# Substitutions in a minibinder against an archaeal DUF424 family protein

Target, a DUF424 family protein from Archaea: MISVKVYCKGANVLVAACDSELLGKKFIKGKLCLDIGSFYDGKKVNEKTFLEHLANATSANLVGEKTISTAVKAGFISKESVIKIQRIPYAIMVRV

Starting binder: SEDYFDLKKRWGGGGIKLEDVKELKRRVKKMAKKIKKNYTKEKLNGFRGLVALALEAAEDDEDIKELKKILKEIEEFVKKNQ

Predicted structure:
Amino acid sequence: MISVKVYCKGANVLVAACDSELLGKKFIKGKLCLDIGSFYDGKKVNEKTFLEHLANATSANLVGEKTISTAVKAGFISKESVIKIQRIPYAIMVRV
Amino acid sequence: SEDYFDLKKRWGGGGIKLEDVKELKRRVKKMAKKIKKNYTKEKLNGFRGLVALALEAAEDDEDIKELKKILKEIEEFVKKNQ
Repeated sequence: MISVKVYCKGANVLVAACDSELLGKKFIKGKLCLDIGSFYDGKKVNEKTFLEHLANATSANLVGEKTISTAVKAGFISKESVIKIQRIPYAIMVRV
Repeated sequence: SEDYFDLKKRWGGGGIKLEDVKELKRRVKKMAKKIKKNYTKEKLNGFRGLVALALEAAEDDEDIKELKKILKEIEEFVKKNQ
């Protein structure tokens, strides 16, 4: 399952999503800290529903192997923009 | 129009704290080169995200100016070569 929280203001739609099993965890590598807290804690959905939300988003903040691989396979971001912290993939999408 | 960086500031920072602007700048420059070689929309969408992260981490004016310049150059390149 993927946790999806949608933030809307005017024409701007931000999707915060993570692999649901990552909720409540922190990952630290040197100066980098990935804190998977309430910002990502939303409705638990399958990949299809996640992609429907992502298609309507003007930007997205994405964490986890399932979440990131689903977005890359669907063509929303390229894998070159993915950052890994303790093997956890993280990426931001900003739609043009 | 508003981008991810503006939305993130409004909705509370997100889940990552980055204090290594040097590494983020390196990644931005590398991806800028890849876009110039073989542009795709998904590369640009991810590149804009990476620049937003780097700008959030940047503290001195020289880094901020450099990052904004790189972003502008790539967006202009894409416009001209579409």

Nothing here rests on binding measurements; every structure and every effect is a prediction.

## Trial 1: glutamate 42 to alanine

Problem: Glu42, in the binder's second helix, rests against target Ile77 and Ser78. What does changing it to alanine do?

Solution: Predicted affinity rises, and this design becomes the parent. Ala42 keeps both contacts, adds target Gly75 and forms a backbone hydrogen bond with Ser78. Binder Asn45 also gains a bond to the backbone of target Phe76. The smaller side chain probably lets the two backbones settle together.

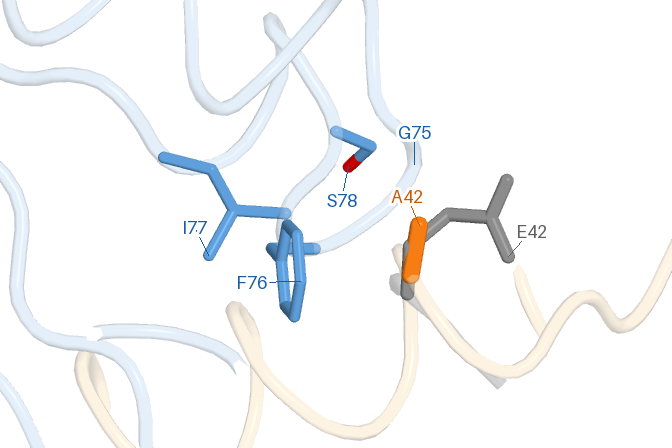
Glutamate 42 to alanine beside target Gly75 to Ser78, with the old side chain gray, the new one orange and target residues blue. These views use one predicted model apiece and draw its polar contacts as dashes; the text follows the consensus of the predictions, so the two can differ.

## Trial 2: leucine 24 to asparagine, asparagine 45 to tyrosine

Problem: Binder Leu24, in the first helix, grazes target Ile83. Asn45 hydrogen-bonds to the backbones of target Phe76 and Val94. Can they become asparagine and tyrosine, respectively?

Solution: Predicted affinity falls sharply, so the parent stays. No reliable binding arrangement emerges. Tyrosine may be too bulky for the Asn45 site, or losing the nonpolar Leu24 may unsettle the fold.

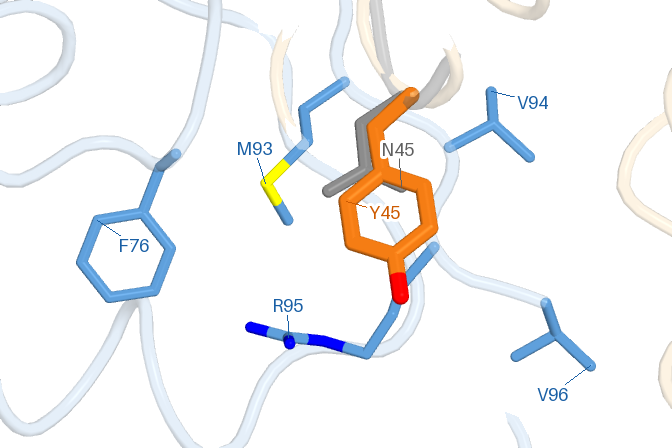
Asparagine 45 to tyrosine, with target Phe76 and Met93 to Val96.

## Trial 3: glutamate 2 to tyrosine, alanine 42 to threonine

Problem: Binder Glu2 has no lasting target contact, while Ala42 sits against target Gly75, Ile77 and Ser78. How do tyrosine at 2 and threonine at 42 fare?

Solution: Predicted affinity is much lower, and both are dropped. Tyr2 finds no partner. Thr42 bonds to the backbone of target Gly75, but the bonds to Ser78 and Phe76 gained in trial 1 disappear. Threonine's branched side chain is the likelier cause.

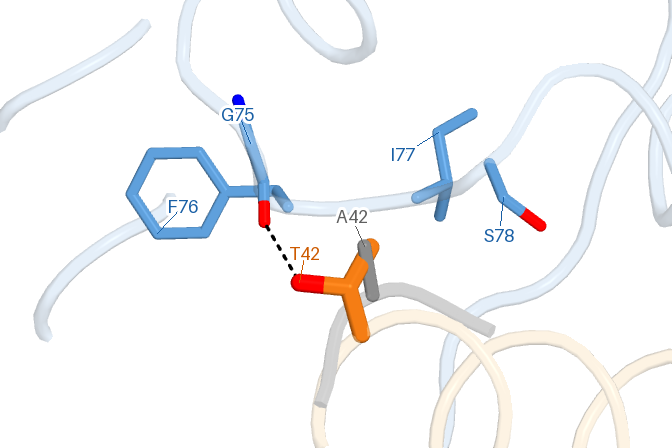
Alanine 42 to threonine, with target Gly75 to Ser78.

## Trial 4: aspartate 20 to threonine, leucine 50 to glutamate

Problem: Binder Asp20 lies in a loop, off the interface, and Leu50, in the second helix, meets target Ser81 and Ile83. What follows from threonine at 20 and glutamate at 50?

Solution: The pair is expected to reduce affinity and is not kept. Thr20 stays off the target, and Glu50 touches Ile83 but not Ser81. A charge probably suits the greasy Ile83 less well than leucine does.

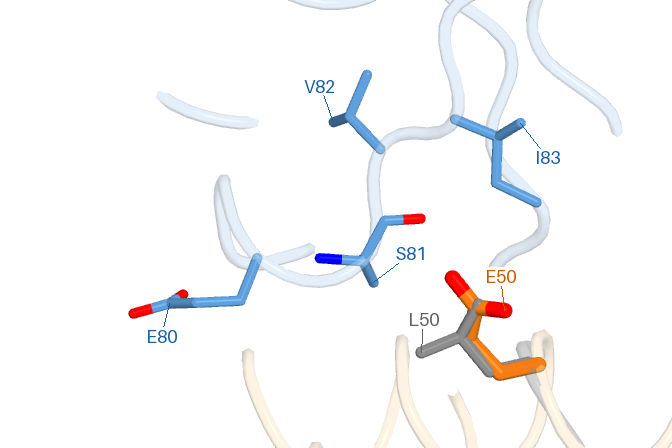
Leucine 50 to glutamate, with target Glu80 to Ile83.

## Trial 5: aspartate 6 to tryptophan, arginine 10 to lysine, glycine 46 to serine

Problem: In the binder's opening loop, Asp6 has no stable contact and Arg10 touches target Leu14. Gly46 lies close to target Ile77, Ser81 and Ile92. What if they become tryptophan, lysine and serine?

Solution: Predicted affinity falls, leaving the parent in place. Trp6 reaches target Lys9, Asn12 and Leu14, Lys10 meets Tyr7, and Ser46 hydrogen-bonds to Ser78 and Ser81. Yet binder Ala42 loses target Ser78, and Asn45 its bond to target Phe76. Serine may wedge the helix away.

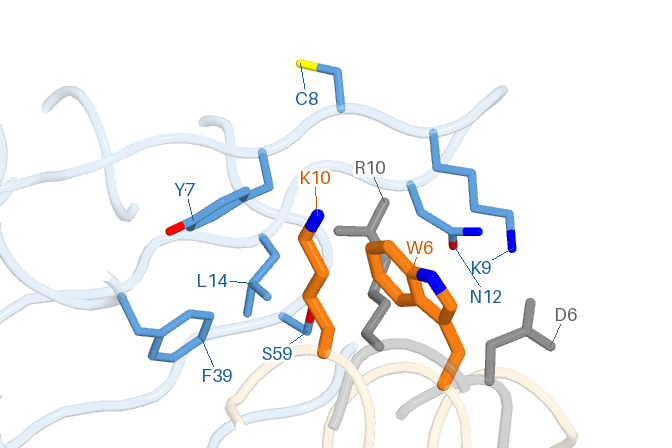
Aspartate 6 to tryptophan and arginine 10 to lysine, with target residues including Tyr7, Lys9, Asn12 and Leu14.

## Trial 6: aspartate 6 to tryptophan, arginine 10 to lysine, glycine 14 to serine

Problem: The same substitutions at binder Asp6 and Arg10 now accompany serine at Gly14, which brushes target Phe39 and Tyr40. How does this combination compare with the parent?

Solution: Predicted affinity is about level, and the parent stays. Trp6 touches target Lys9, Lys10 has no firm contact, and Ser14 skims target Leu32 and Cys33. This points toward Ser46 as the liability in trial 5.

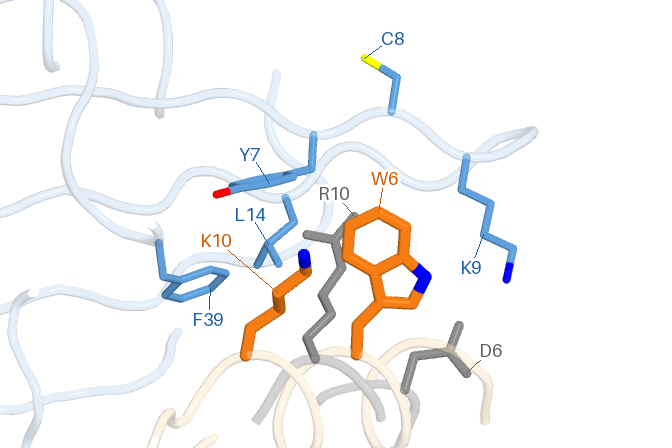
Aspartate 6 to tryptophan and arginine 10 to lysine near target Tyr7, Lys9 and Leu14, with the parent overlaid on the new pose.

## Trial 7: leucine 7 to histidine, leucine 18 to tyrosine, glutamate 19 to valine

Problem: Binder Leu7 lightly touches target Ser59 and Val94, Leu18 contacts target Leu32, and Glu19 contacts target Lys31. What do histidine, tyrosine and valine do in these loop positions?

Solution: Together they are expected to enhance affinity, and all three carry forward. His7 makes no lasting contact. Tyr18 takes over target Lys31, while Val19 and binder Ile16 cover target Leu32. Better nonpolar cover of that leucine may help, though no single substitution can take the credit.

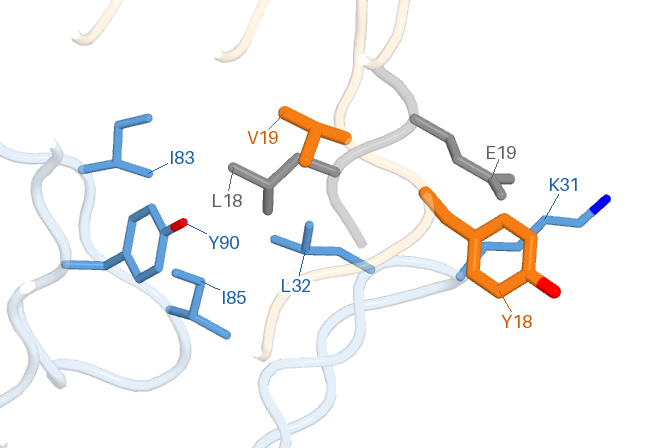
Leucine 18 to tyrosine and glutamate 19 to valine, with target Lys31, Leu32, Ile83, Ile85 and Tyr90.

## Trial 8: leucine 53 to phenylalanine

Problem: Leu53, in the binder's second helix, leans on target Ile92. How does phenylalanine compare?

Solution: Predicted affinity falls steeply, so leucine stays. Phe53 adds target Ile83 and Tyr90, but binder Ile16, Asn45 and Leu50 each lose a contact. The ring probably takes more room than this patch offers.

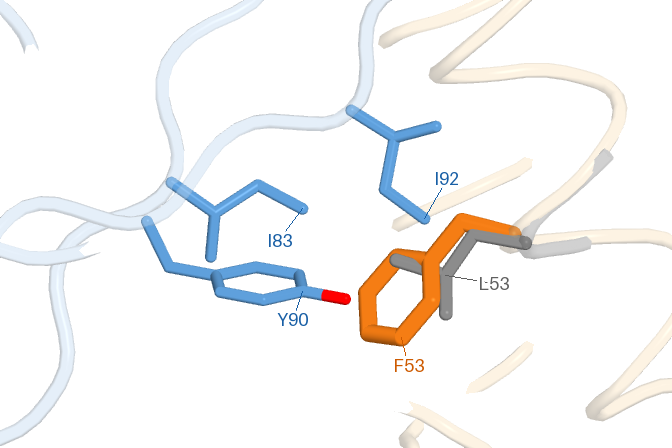
Leucine 53 to phenylalanine, with target Ile83, Tyr90 and Ile92.

## Trial 9: alanine 52 to valine

Problem: Binder Ala52, in the same helix, has no regular target partner. Does valine make a difference?

Solution: Predicted affinity hardly moves, and alanine is retained. Val52 only grazes target Ile92 and Val94, apparently too lightly to matter.

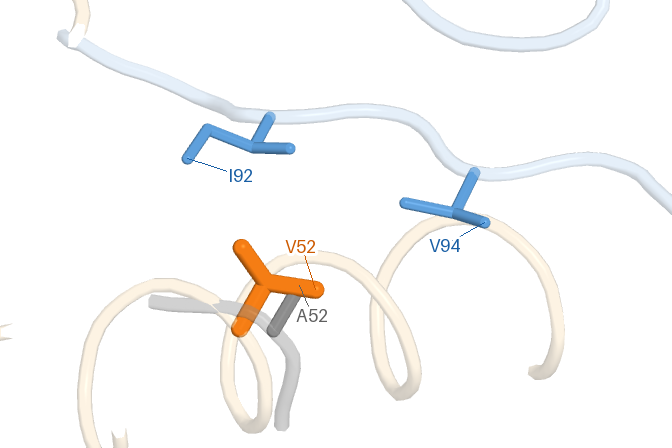
Alanine 52 to valine, with target Ile92 and Val94.

## Trial 10: alanine 42 to threonine

Problem: Binder Ala42 still touches target Gly75 and Ile77 and shares a backbone bond with Ser78. What does threonine do on its own?

Solution: It is expected to reduce affinity greatly and is discarded. Thr42 again bonds to target Gly75, while the binder's bonds to Ser78 and Phe76 vanish. This substitution alone could account for trial 3, probably because its branch crowds the target backbone.

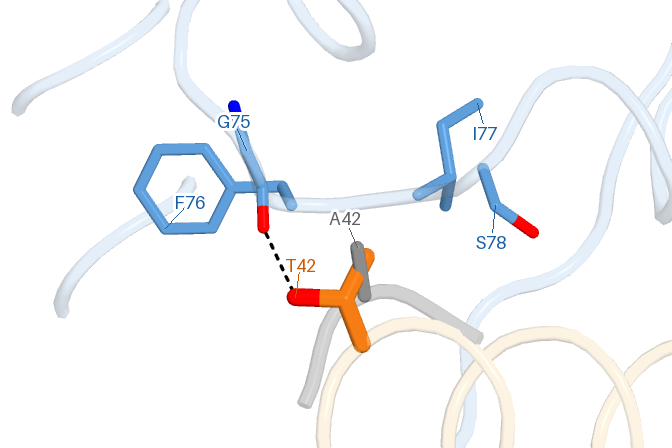
Alanine 42 to threonine, with target Gly75 to Ser78.

## Trial 11: serine 1 to glutamate, lysine 17 to histidine, arginine 27 to methionine

Problem: Binder Ser1 brushes target Asn12, and Lys17 pairs its backbone with target Cys33. Arg27, in the first helix, touches target Ile83 and bonds to the Val82 backbone. What if they become glutamate, histidine and methionine?

Solution: Predicted affinity is lower, and the parent stands. Glu1 has no partner, and His17 keeps the backbone pairing. Met27 retains target Ile83 but cannot donate the bond to Val82, a plausible source of the loss.

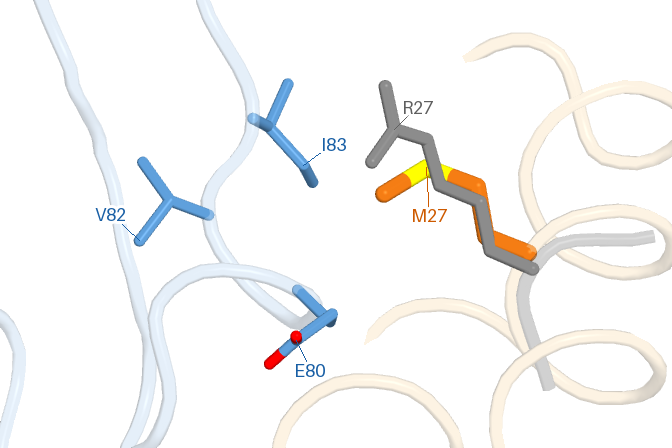
Arginine 27 to methionine, with target Glu80, Val82 and Ile83.

## Trial 12: lysine 34 to leucine, alanine 54 to glycine

Problem: Lys34, in the binder's first helix, lies against target Glu80 and forms a salt bridge with it. Binder Ala54 is off the interface. What comes of leucine at 34 and glycine at 54?

Solution: Predicted affinity rises, making this the new parent. Leu34 still touches target Glu80, without the salt bridge, and Gly54 has no target contact. Exposed salt bridges often contribute little, but the contacts do not explain the gain or show which substitution supplies it.

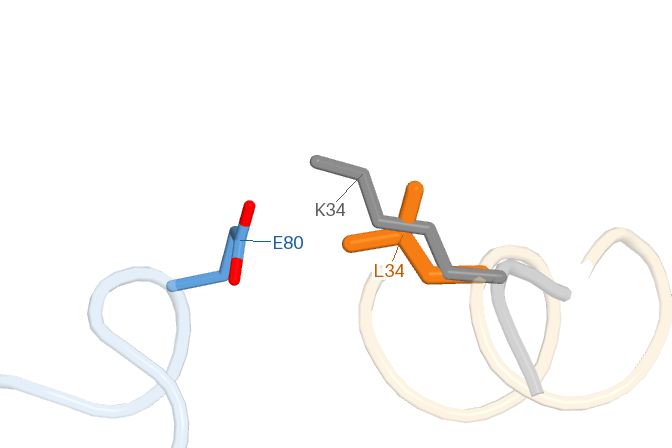
Lysine 34 to leucine, with target Glu80.

## Trial 13: tryptophan 11 to leucine, arginine 27 to lysine, alanine 42 to serine

Problem: Binder Trp11 covers target Tyr7, Lys9, Asn12 and Leu14. Arg27 bonds to target Val82, and Ala42 to target Ser78. How do leucine, lysine and serine perform in their places?

Solution: Predicted affinity is essentially unchanged, so none is adopted. Leu11 makes only faint contacts, though binder Gly14 gains bonds to target Asn61 and Tyr90. Lys27 bonds to the backbones of target Glu80 and Val82, and the small, unbranched Ser42 preserves alanine's contacts. Gains and losses may cancel.

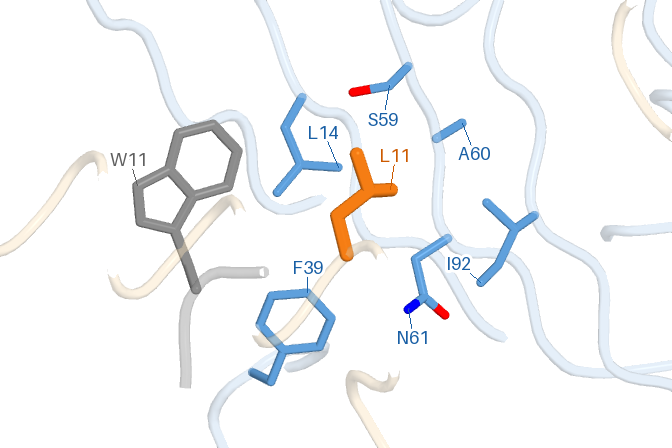
Tryptophan 11 to leucine near target Leu14, Phe39 and Asn61, with the parent overlaid on the new pose.

## Trial 14: aspartate 6 to tryptophan, arginine 10 to lysine

Problem: In this parent, binder Asp6 lacks a partner and Arg10 just reaches target Ile92. What do tryptophan and lysine do without a third substitution?

Solution: Predicted affinity stays about the same, and the parent remains. Trp6 touches target Lys9 and Asn12, while Lys10 has no lasting contact. The pair looks neutral, adding to the suspicion of Ser46 in trial 5.

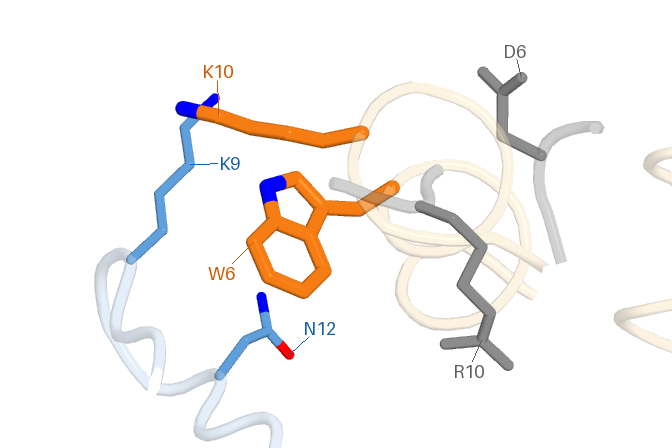
Aspartate 6 to tryptophan and arginine 10 to lysine near target Lys9 and Asn12, with the parent overlaid on the new pose.

## Trial 15: glycine 14 to serine, leucine 24 to methionine

Problem: Binder Gly14 skims target Phe39, Tyr40 and Asn61, and Leu24 grazes target Ile83. What is the effect of serine at 14 and methionine at 24?

Solution: Little change in affinity is predicted, and neither is kept. Met24 sits more fully on target Ile83 and Ser14 brushes Phe39, but binder Arg48 loses its bond to the backbone of target Arg95. These modest shifts may balance out.

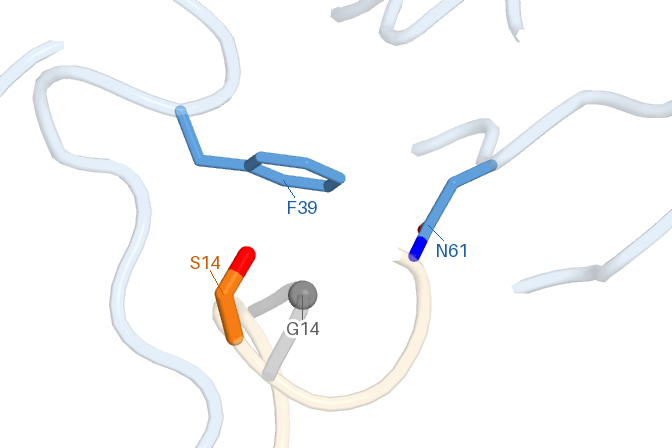
Glycine 14 to serine, with target Phe39 and Asn61.

## Trial 16: arginine 10 to phenylalanine, arginine 27 to leucine, glycine 49 to leucine

Problem: Binder Arg10 grazes target Ile92, Arg27 holds target Val82 and Ile83, and Gly49 lies close to target Ile92 and Val94. What happens with phenylalanine at 10 and leucine at both 27 and 49?

Solution: Predicted affinity is far lower, and the parent stays. The complex cannot be modelled with confidence. Leu27 cannot donate arginine's hydrogen bond, and Leu49 may collide with the target strand, but the substitutions cannot be judged separately.

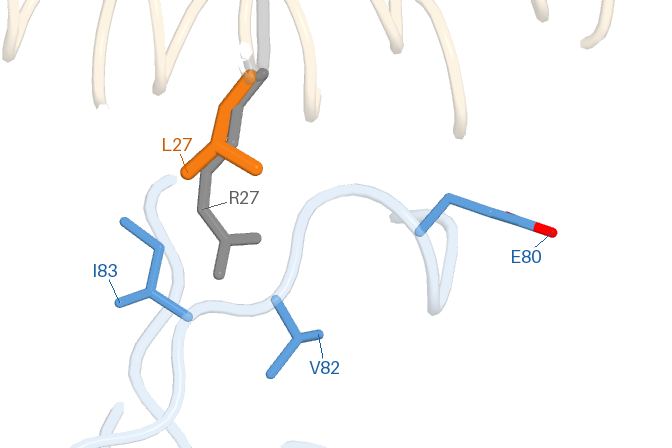
Arginine 27 to leucine near target Glu80, Val82 and Ile83, with the variant overlaid on the parent's pose.

## Trial 17: aspartate 6 to tryptophan

Problem: Binder Asp6 makes no regular contact with the target. What does tryptophan alone do?

Solution: Predicted affinity is virtually unaltered, so aspartate remains. This time Trp6 has no lasting contact either, suggesting that its earlier contacts are loose and peripheral.

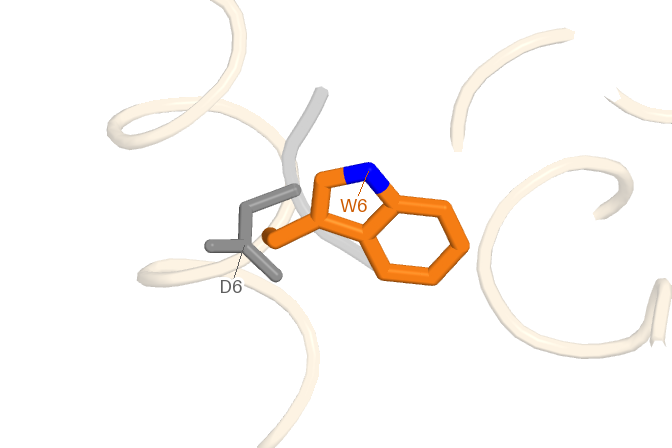
Aspartate 6 to tryptophan, with no target residue near enough to draw.

## Trial 18: isoleucine 16 to lysine, tyrosine 18 to tryptophan

Problem: Binder Ile16 nestles against target Leu32 and Tyr90, and Tyr18 against target Lys31. How does the loop respond to lysine at 16 and tryptophan at 18?

Solution: Predicted affinity falls a long way, and both are dropped. The binder shifts, Lys16 loses its partners, and Trp18 moves onto target Leu32 and Ile85. The backbone bonds to target Cys33 and Asp35 break. Replacing a nonpolar anchor with a charge may dislodge the loop, though tryptophan's bulk could contribute.

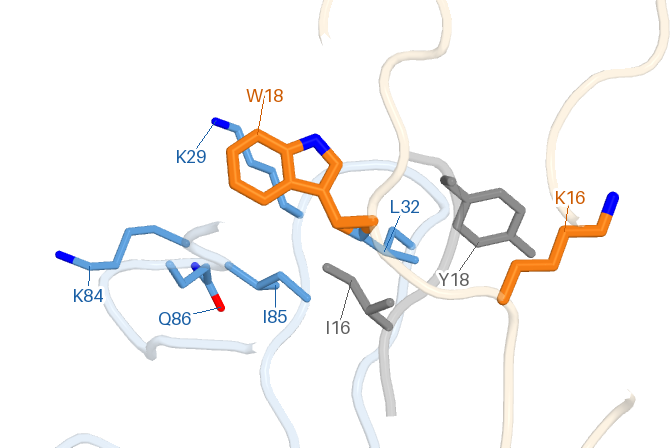
Isoleucine 16 to lysine and tyrosine 18 to tryptophan near target Leu32 and Ile85, with the parent overlaid on the new pose.

## The final design and what the target wants

The best design comes from trial 12 and carries His7, Tyr18, Val19, Leu34, Ala42 and Gly54. Its predicted affinity is much higher than that of the starting binder, and its interface is modelled with confidence.

Final binder: SEDYFDHKKRWGGGGIKYVDVKELKRRVKKMAKLIKKNYTKAKLNGFRGLVALGLEAAEDDEDIKELKKILKEIEEFVKKNQ

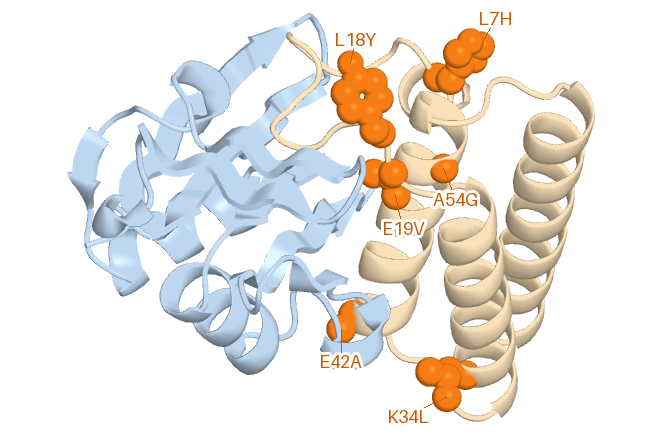
The whole final complex, with the target pale blue, the binder pale orange and side chains that differ from the start as orange spheres.

The predictions favor a close fit between the binder's second helix and the target backbone. Position 42 needs a small, unbranched residue: alanine does best, and serine seems tolerated. Asn45 bonds to target Phe76 and Val94, and glycine looks safest at 46 and 49, although those three positions change only alongside others. Leucines at 50 and 53 suit target Ile83 and Ile92.

In the loop, the predictions favor backbone pairing of binder Gly15 and Lys17 with target Asp35 and Cys33, supported by a nonpolar Ile16 and the Tyr18 and Val19 combination. In the first helix, position 27 appears to want a long hydrogen-bond donor, arginine or lysine, while 34 can do without its salt bridge.

The predictions argue against threonine at 42, phenylalanine at 53 and, less certainly, charges at 16 or 50. Extra contacts at peripheral positions such as 6 and 52 bring no expected gain, and new contacts are best avoided when they cost the existing backbone hydrogen bonds.